Side-chain swaps in a nanobody against a staphostatin A superfamily protein

The target is a staphostatin A superfamily protein from the Terrabacteria group, possibly one domain of a longer chain. The site is a face of beta strands and adjoining loops, mixing hydrophobic and charged side chains.

Target sequence: MTQFEIINIIDVNPYSPNSSFLNVLEGNWFPKNFDTAPLKFVFNETMQPSYYCTKLDTNQRTIVLTEKSTLSIVIEICIINPNKIIFNLININAIGASPKMIFER

Starting nanobody: ELQLVESGGGLVQAGGSLTVSCAASGFTFDLYLDHWSRQAPGKERELVATISDQGIAVYADTVKGRFTISRDNAKNTLYLQMNSLKPEDTAMYYCARHDLSSGGYTYWGQGTQVTVSG

A model of the two together, with the target as the first chain:
């Protein structure tokens, strides 16, 4: 059985008209350019680690997640199309750019 | 020249309030995440509040309900309103801006000291 990296998203504005855009992330996402675990996004669960959704931009198709416990890990997700995302995991305490990972479904 | 300059730190009694400010200049990118971090002597730097360019703010559990992060876009200034201050809030407070658009780089200010007595 493939072990997925589970990303729990906490929507801090669940009644915003844009909140349903988070559903674009539903499904299983598989890496294309890095040897890493596939991803599965879940929503508003009581698990760790959890991420606040700190940006949800339907025009630029960008989702930004901020890790709840320390706020220091940020995930930027760019939706290229319904089957392809760019996933960029950033430690904002680190110097330098993080590698961008491509996931497809 | 990219700059972040904090101000407004000082000595305050427990239970008091203080607002620290961060003036940003020289930034040309429009996609960013601003935050306040703090570092007490002998401890790791920790983030206390983050606000995106869309105005969505999130807080560390230790400051929720007491601290408010905000930004005045016209002045390009970030604020942290700190209420109900406790001695454990004593730290150097840093503002930072993280570039979401191209590089994933974080730009830091030099900090402003907040000391809570009592």
């Amino acid at each position: 059985m493939t072990q997925f990296e589970i990303i729990n998203i906490i929507d801090v504005n669940p009644y915003s008209p844009n909140s349903s855009f988070l559903n674009v992330l539903e499904g299983n996402w598989f890496p294309k350019n890095f040897d890493t675990a596939p991803l599965k996004f879940v929503f508003n669960e009581t698990m760790q680690p959890s991420y606040y959704c700190t940006k949800l931009d339907t025009n630029q198709r960008t989702i930004v997640l901020t890790e709840k416990s320390t706020l220091s890990i940020v995930i930027e997700i760019c939706i290229i199309n319904p089957n392809k995302i760019i996933f960029n995991l950033i430690n904002i305490n680190a110097i330098g750019a993080s590698p961008k990972m491509i996931f497809e479904r | 020249e990219l700059q972040l300059v904090e101000s407004g730190g000082g000595l305050v009694q427990a239970g008091g309030s203080l607002t620290v400010s961060c003036a940003a200049s020289g930034f040309t990118f429009d996609l960013y995440l601003d935050h306040w971090s703090r570092q007490a002597p002998g401890k790791e730097r920790e983030l206390v509040a983050t606000i995106s360019d869309q105005g969505i703010a999130v807080y560390a559990d230790t400051v929720k309900g007491r601290f408010t992060i905000s930004r005045d876009n016209a002045k390009n200034t970030l604020y942290l309103q700190m209420n109900s201050l406790k001695p454990e809030d004593t730290a150097m407070y840093y503002c930072a801006r993280h570039d979401l658009s191209s590089g994933g780089y974080t730009y830091w200010g030099q900090g402003t000291q907040v000391t809570v007595s009592g």

Numbering runs sequentially along each chain, without an antibody scheme. The target's strands present Y52, T54, K55, V74 and E76, and its loops include L71, I92 and G96 to S98. Everything said here about structures and binding comes from computational prediction, with nothing measured. Each step alters the incumbent, the best binder so far, and swap positions always refer to the binder.

Step 1. L to Y at position 31, in CDR1, is predicted to strengthen binding. Leucine rests against target Q60, whereas tyrosine lies against target K55 and E76 and hydrogen-bonds to E76. A ring with a polar tip plausibly suits this charged pair. Although binder L100 loses its packing with target V64, the variant becomes the incumbent.

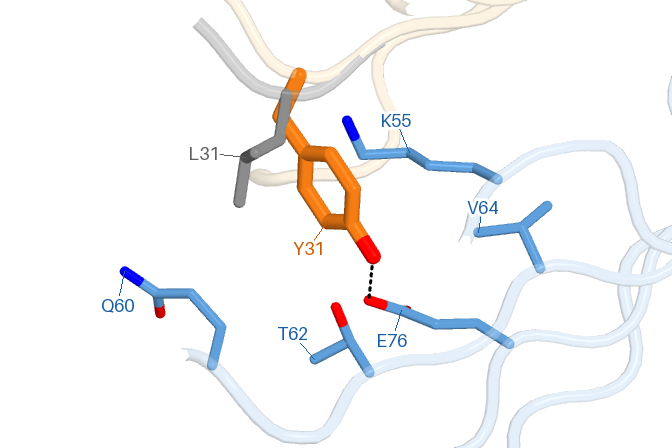
L to Y at position 31, with the old side chain gray, the new one orange, and target residues including K55, Q60 and E76 blue. Dashes in these pictures mark polar contacts in a single prediction; a bond that most other predictions lack is treated as absent in the text.

Step 2. H to I at position 35, H to V at position 98 and T to K at position 106 give a predicted gain. Position 35 stays against target I92, and position 98 shifts from target I90 to I92. Threonine's hydrogen bond to the target I92 backbone gives way to lysine's bonds with the backbone of target N91, A94 and G96. Binder K106 and W108 also pack against I92, and binder T50 meets target L71. Hydrophobic enclosure of I92 and an amine suited to backbone carbonyls may both help. All three swaps are kept.

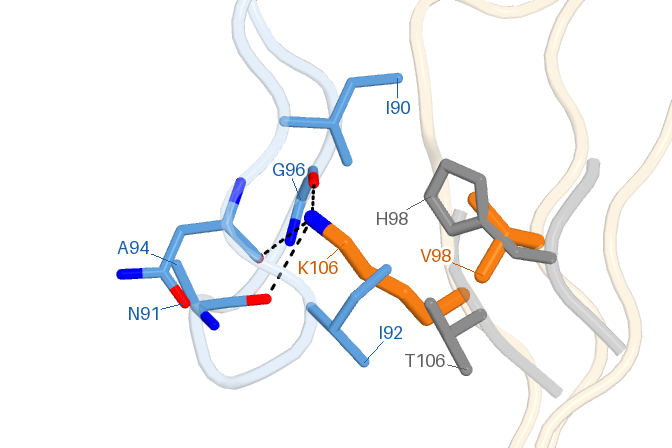
T to K at position 106 and H to V at position 98, near target I90, N91, I92, A94 and G96.

Step 3. Y to L at position 31 with G to A at position 103 is computed to be unfavorable. Leucine returns to target Q60, giving up K55 and E76. Alanine keeps glycine's backbone bond to target S98 and touches A97, but loses the bond to N88. Step 1 suggests that the reversal accounts for at least part of the cost.

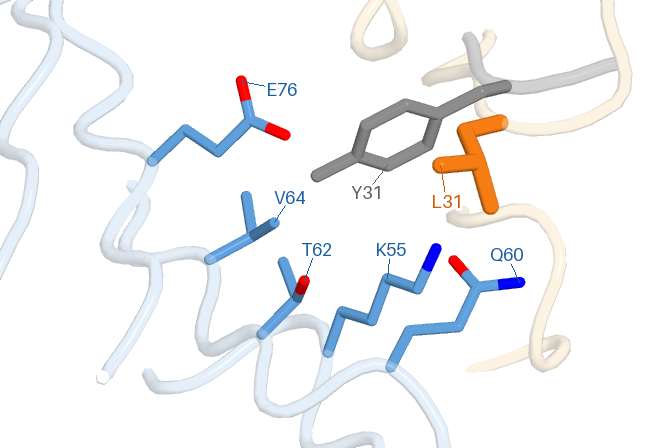
Y to L at position 31, near target K55, Q60 and E76.

Step 4. L to F at position 33, V to L at position 58 and L to D at position 100 bring a large predicted loss. In the incumbent, binder L33 covers target V74, binder V58 meets target Y52 and T54, and binder L100 grazes target E76 and its neighbors. The variant cannot be placed reliably, so crowding and repulsion from E76 are only possible explanations.

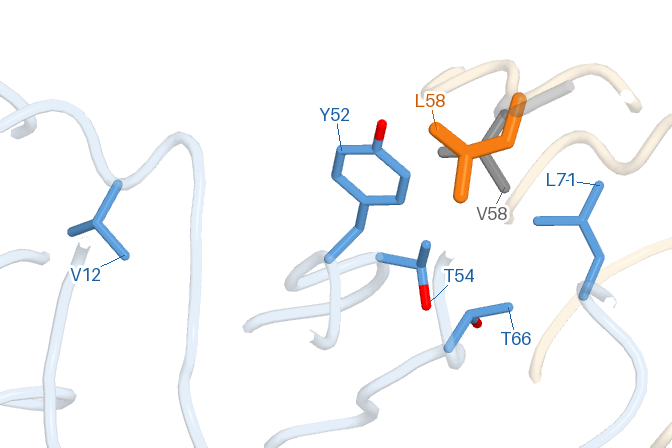
V to L at position 58, beside target Y52 and T54.

Step 5. Y to A at position 31, D to H at position 53 and G to R at position 104 are predicted to weaken binding greatly. No dependable complex emerges. The swaps remove the hydroxyl that bonds to target E76 and the carboxylate that forms a salt bridge with target K55, while adding bulk near target G96. Any of these could contribute.

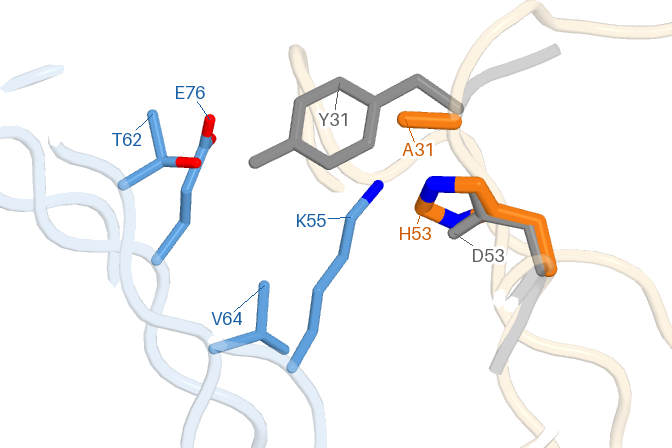
Y to A at position 31 and D to H at position 53, overlaid on the incumbent's pose near target K55 and E76.

Step 6. I to V at position 56, S to F at position 102 and G to I at position 104 produce a predicted loss. Valine retains isoleucine's contact with target T54. Phenylalanine only brushes target N88 and K100, as serine brushes A97, and the new isoleucine packs against A97 where glycine makes glancing contact. These contacts do not explain the decline.

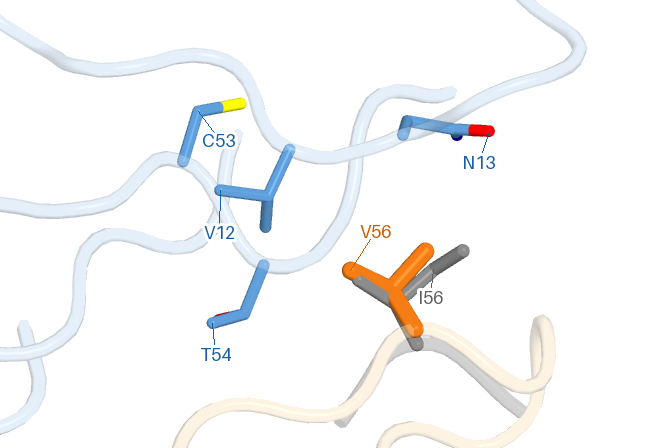
I to V at position 56, near target V12, N13 and T54.

Step 7. T to W at position 50 and I to Y at position 56 are computed to be strongly unfavorable. The original CDR2 residues sit against target L71 and T54, respectively. Two aromatic rings may be too bulky here, but the variant's placement is too uncertain to confirm that.

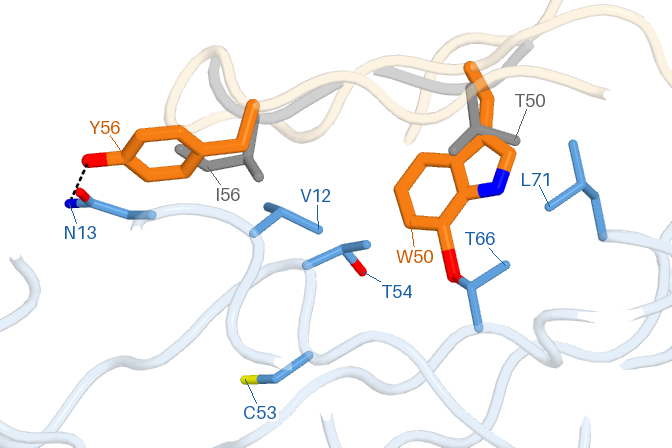
I to Y at position 56 and T to W at position 50, with target V12, T54 and L71.

Step 8. S to V at position 102, G to L at position 103 and Y to W at position 105 are predicted to weaken binding. Leucine reaches target A97 and K100 but forfeits glycine's backbone bonds to target N88 and S98. Tryptophan loses tyrosine's contact with target G96, and valine finds no lasting partner. Binder L100 regains target V64, apparently too little to offset the changes elsewhere in CDR3.

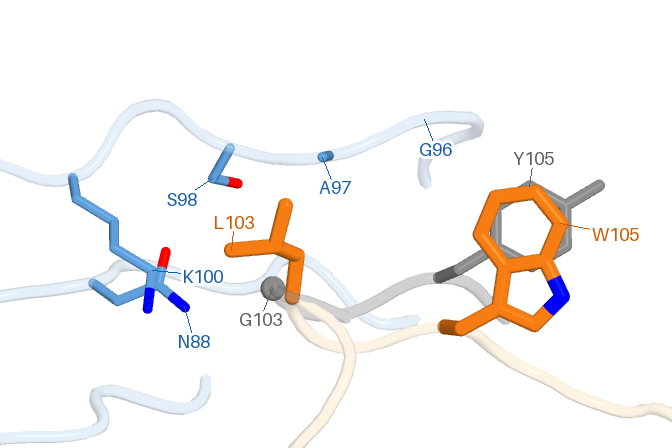
G to L at position 103 and Y to W at position 105, near target N88, G96 and S98.

Step 9. T to I at position 50, G to Y at position 104 and K to L at position 106 amount to a predicted loss. Position 50 still meets target L71, the new tyrosine packs against target I90, and binder Y31 adds a hydrogen bond to target T62. Leucine preserves contact with target I92 but cannot make lysine's hydrogen bonds, a likely cost.

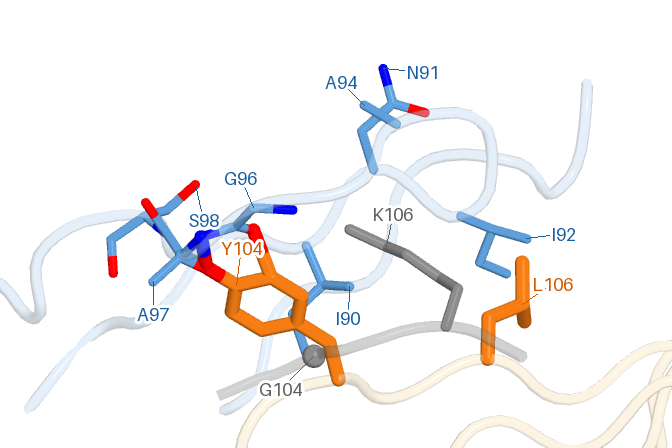
G to Y at position 104 and K to L at position 106, near target I90, I92 and G96.

Step 10. Q to W at position 54 with Y to T at position 105 is computed to be unfavorable. Tryptophan extends glutamine's packing from target K55 to L56 and D57, and binder L100 regains target V64. Threonine, however, lets go of target G96. Broader contact in one place need not improve the whole.

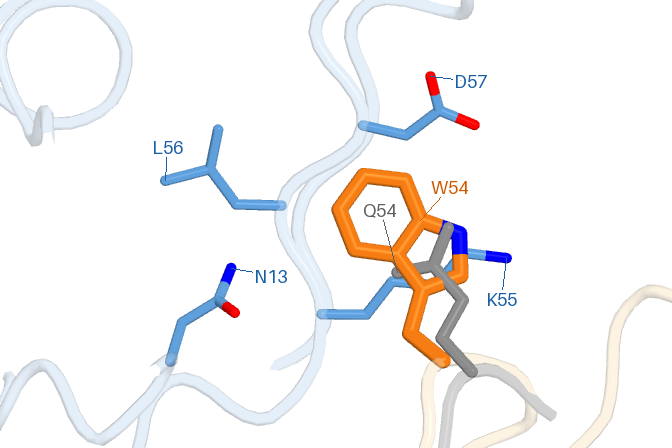
Q to W at position 54, beside target K55, L56 and D57.

Step 11. S to A at position 102 leaves predicted binding essentially unchanged. Serine only skims target A97 and alanine has no persistent contact, so the hydroxyl seems dispensable. The incumbent remains the design from step 2.

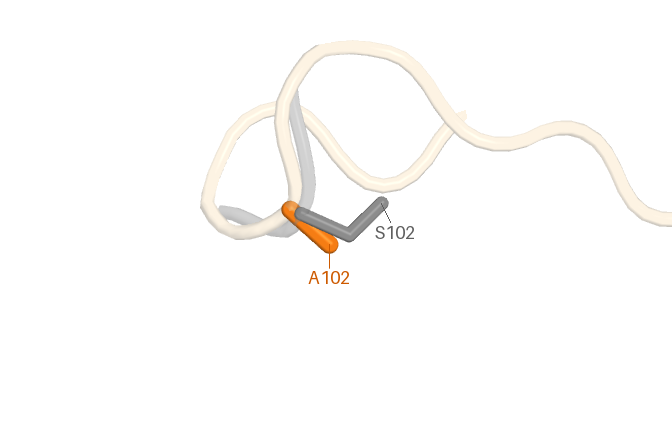
S to A at position 102, with no target residue close enough to draw.

Step 12. I to M at position 35, V to F at position 58 and G to Y at position 104 cause a large predicted loss, with no trustworthy binding geometry. Binder I35 ordinarily fits against target I92, and binder V58 against target Y52 and T54. All three replacements are longer or bulkier, which suggests overfilling.

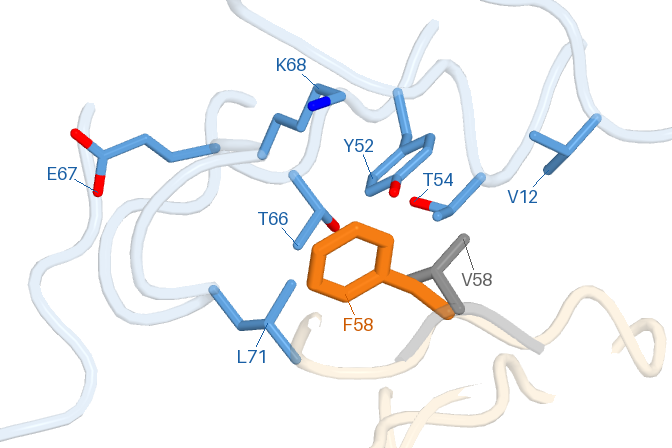
V to F at position 58, overlaid on the incumbent's pose near target Y52, T54 and L71.

Step 13. V to M at position 98 is predicted to weaken binding. Methionine keeps target I92 and also reaches V74, but binder L33 loses V74 and binder K106 loses its bond to target N91. The longer side chain appears to gain its contact at its neighbors' expense.

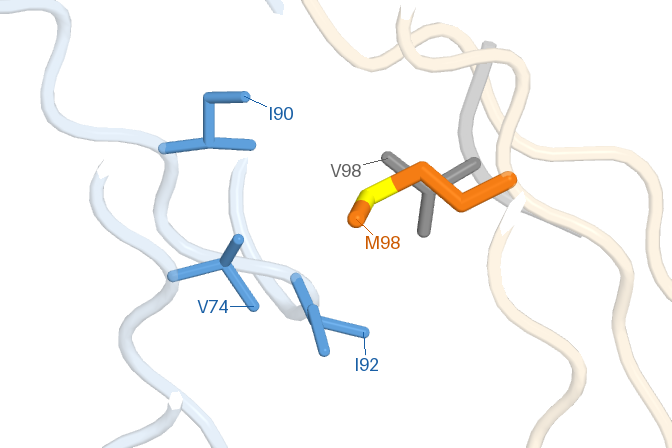
V to M at position 98, among target V74, I90 and I92.

Step 14. Y to H at position 31 and Y to L at position 105 are computed to be favorable. Histidine keeps tyrosine's packing against target K55 and its hydrogen bond to E76, and adds a bond to K55. Its ring can both donate and accept, which may suit this pair. Leucine covers target A97 as well as G96, and binder L100 regains target V64. Neither swap is tested alone, and both enter the new incumbent.

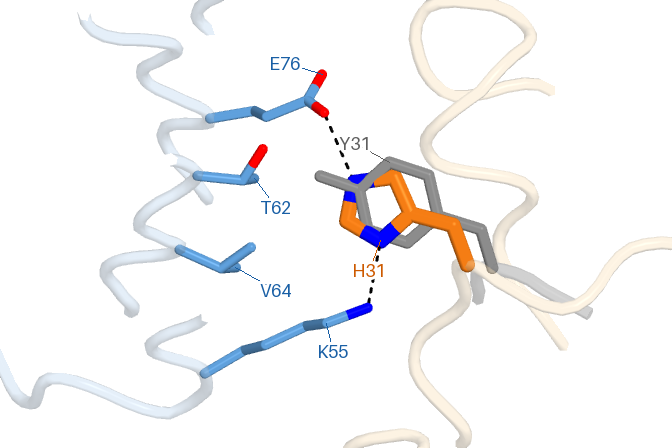
Y to H at position 31, beside target K55 and E76.

Step 15. S to Q at position 52, G to I at position 103 and K to L at position 106 are computed to be highly unfavorable. Each original residue hydrogen-bonds to target backbone: serine at T54, glycine at S98, and lysine at N91, A94 and G96. Disturbing these anchors together may be why no convincing complex is modelled.

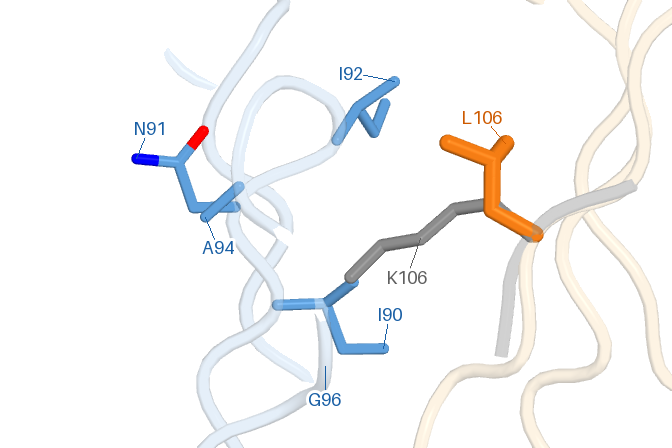
K to L at position 106, near target N91, I92, A94 and G96.

Step 16. G to A at position 104 gives a predicted loss. Glycine grazes target I90 and G96, while alanine settles against G96 and A97. Binder L105 loses both those partners and binder G103 loses its bond to target S98, although the backbone of binder S101 gains one to target K100. Even a methyl group seems enough to unsettle this loop.

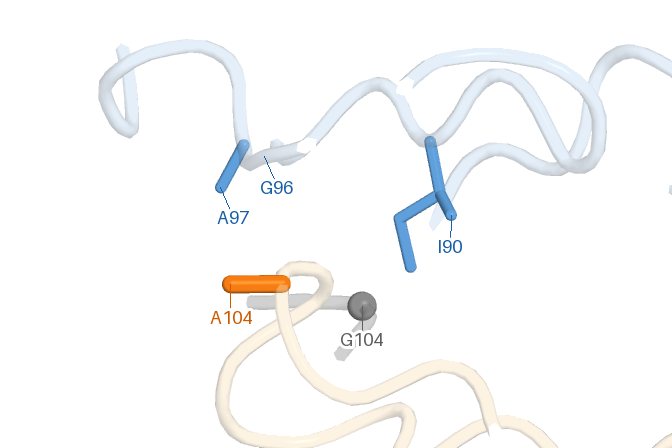
G to A at position 104, near target I90, G96 and A97.

Step 17. D to Y at position 53 with G to T at position 103 is predicted to weaken binding sharply. Tyrosine cannot replace the salt bridge to target K55, and threonine may constrain the backbone that bonds to target S98. Both explanations are tentative, since the variant has no reliable placement.

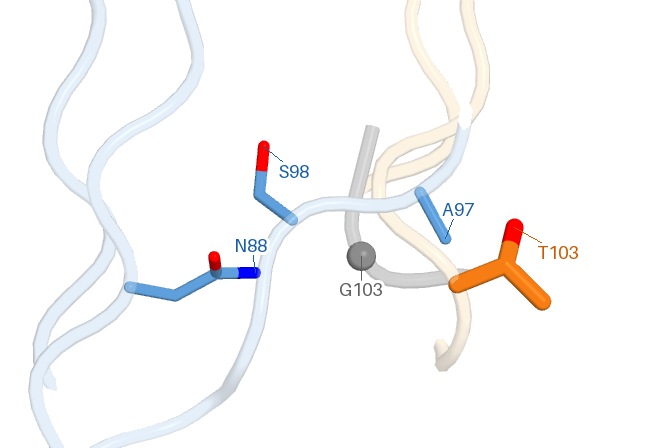
G to T at position 103, near target N88, A97 and S98.

Step 18. I to V at position 56 and K to Y at position 106 yield a large predicted loss. Valine preserves the contacts with target V12, N13 and T54. Of lysine's contacts, tyrosine retains only the bond to target A94. Binder V98 also leaves target I92, and binder L105 leaves target G96 and A97. This points toward position 106, without isolating it.

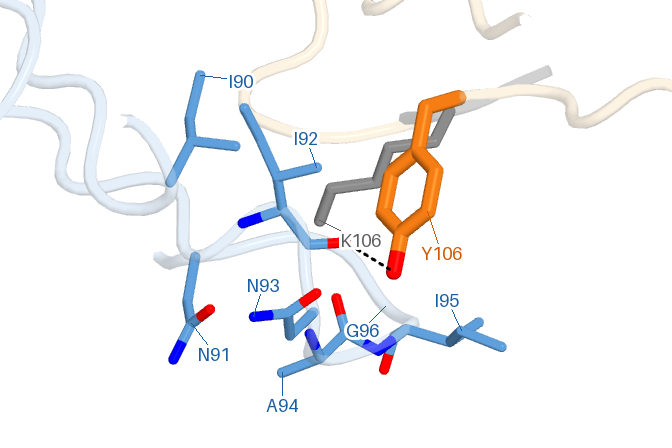
K to Y at position 106, near target N91, I92, A94 and G96.

The best design is the incumbent from step 14, predicted to bind far better than the start. It carries H31, I35, V98, L105 and K106.

Final sequence: ELQLVESGGGLVQAGGSLTVSCAASGFTFDHYLDIWSRQAPGKERELVATISDQGIAVYADTVKGRFTISRDNAKNTLYLQMNSLKPEDTAMYYCARVDLSSGGLKYWGQGTQVTVSG

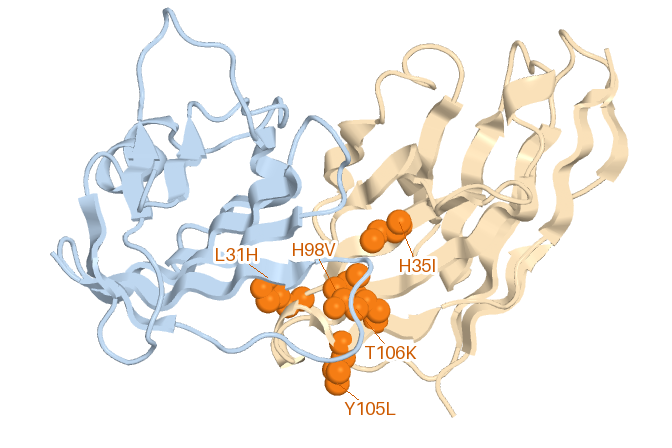
The final complex, with the target pale blue, the binder pale orange, and side chains that differ from the start as orange spheres.

The predictions favor polar partners for the target's charged pair: histidine at binder position 31, or tyrosine in preference to leucine, facing K55 and E76, and aspartate at 53 facing K55. Around target I92 they favor compact hydrophobic residues at binder positions 35 and 98, with lysine at 106 bonding to the loop backbone. Leucine at binder position 105 covers target G96 and A97, while binder L33, S52, I56 and V58 hold the strand face.

They also favor keeping glycine at binder position 104, and probably at 103. Changes to avoid include lengthening position 98 to methionine and, on the weaker evidence of combined swaps, replacing binder D53 or K106 or adding bulk at positions 50, 56 and 58.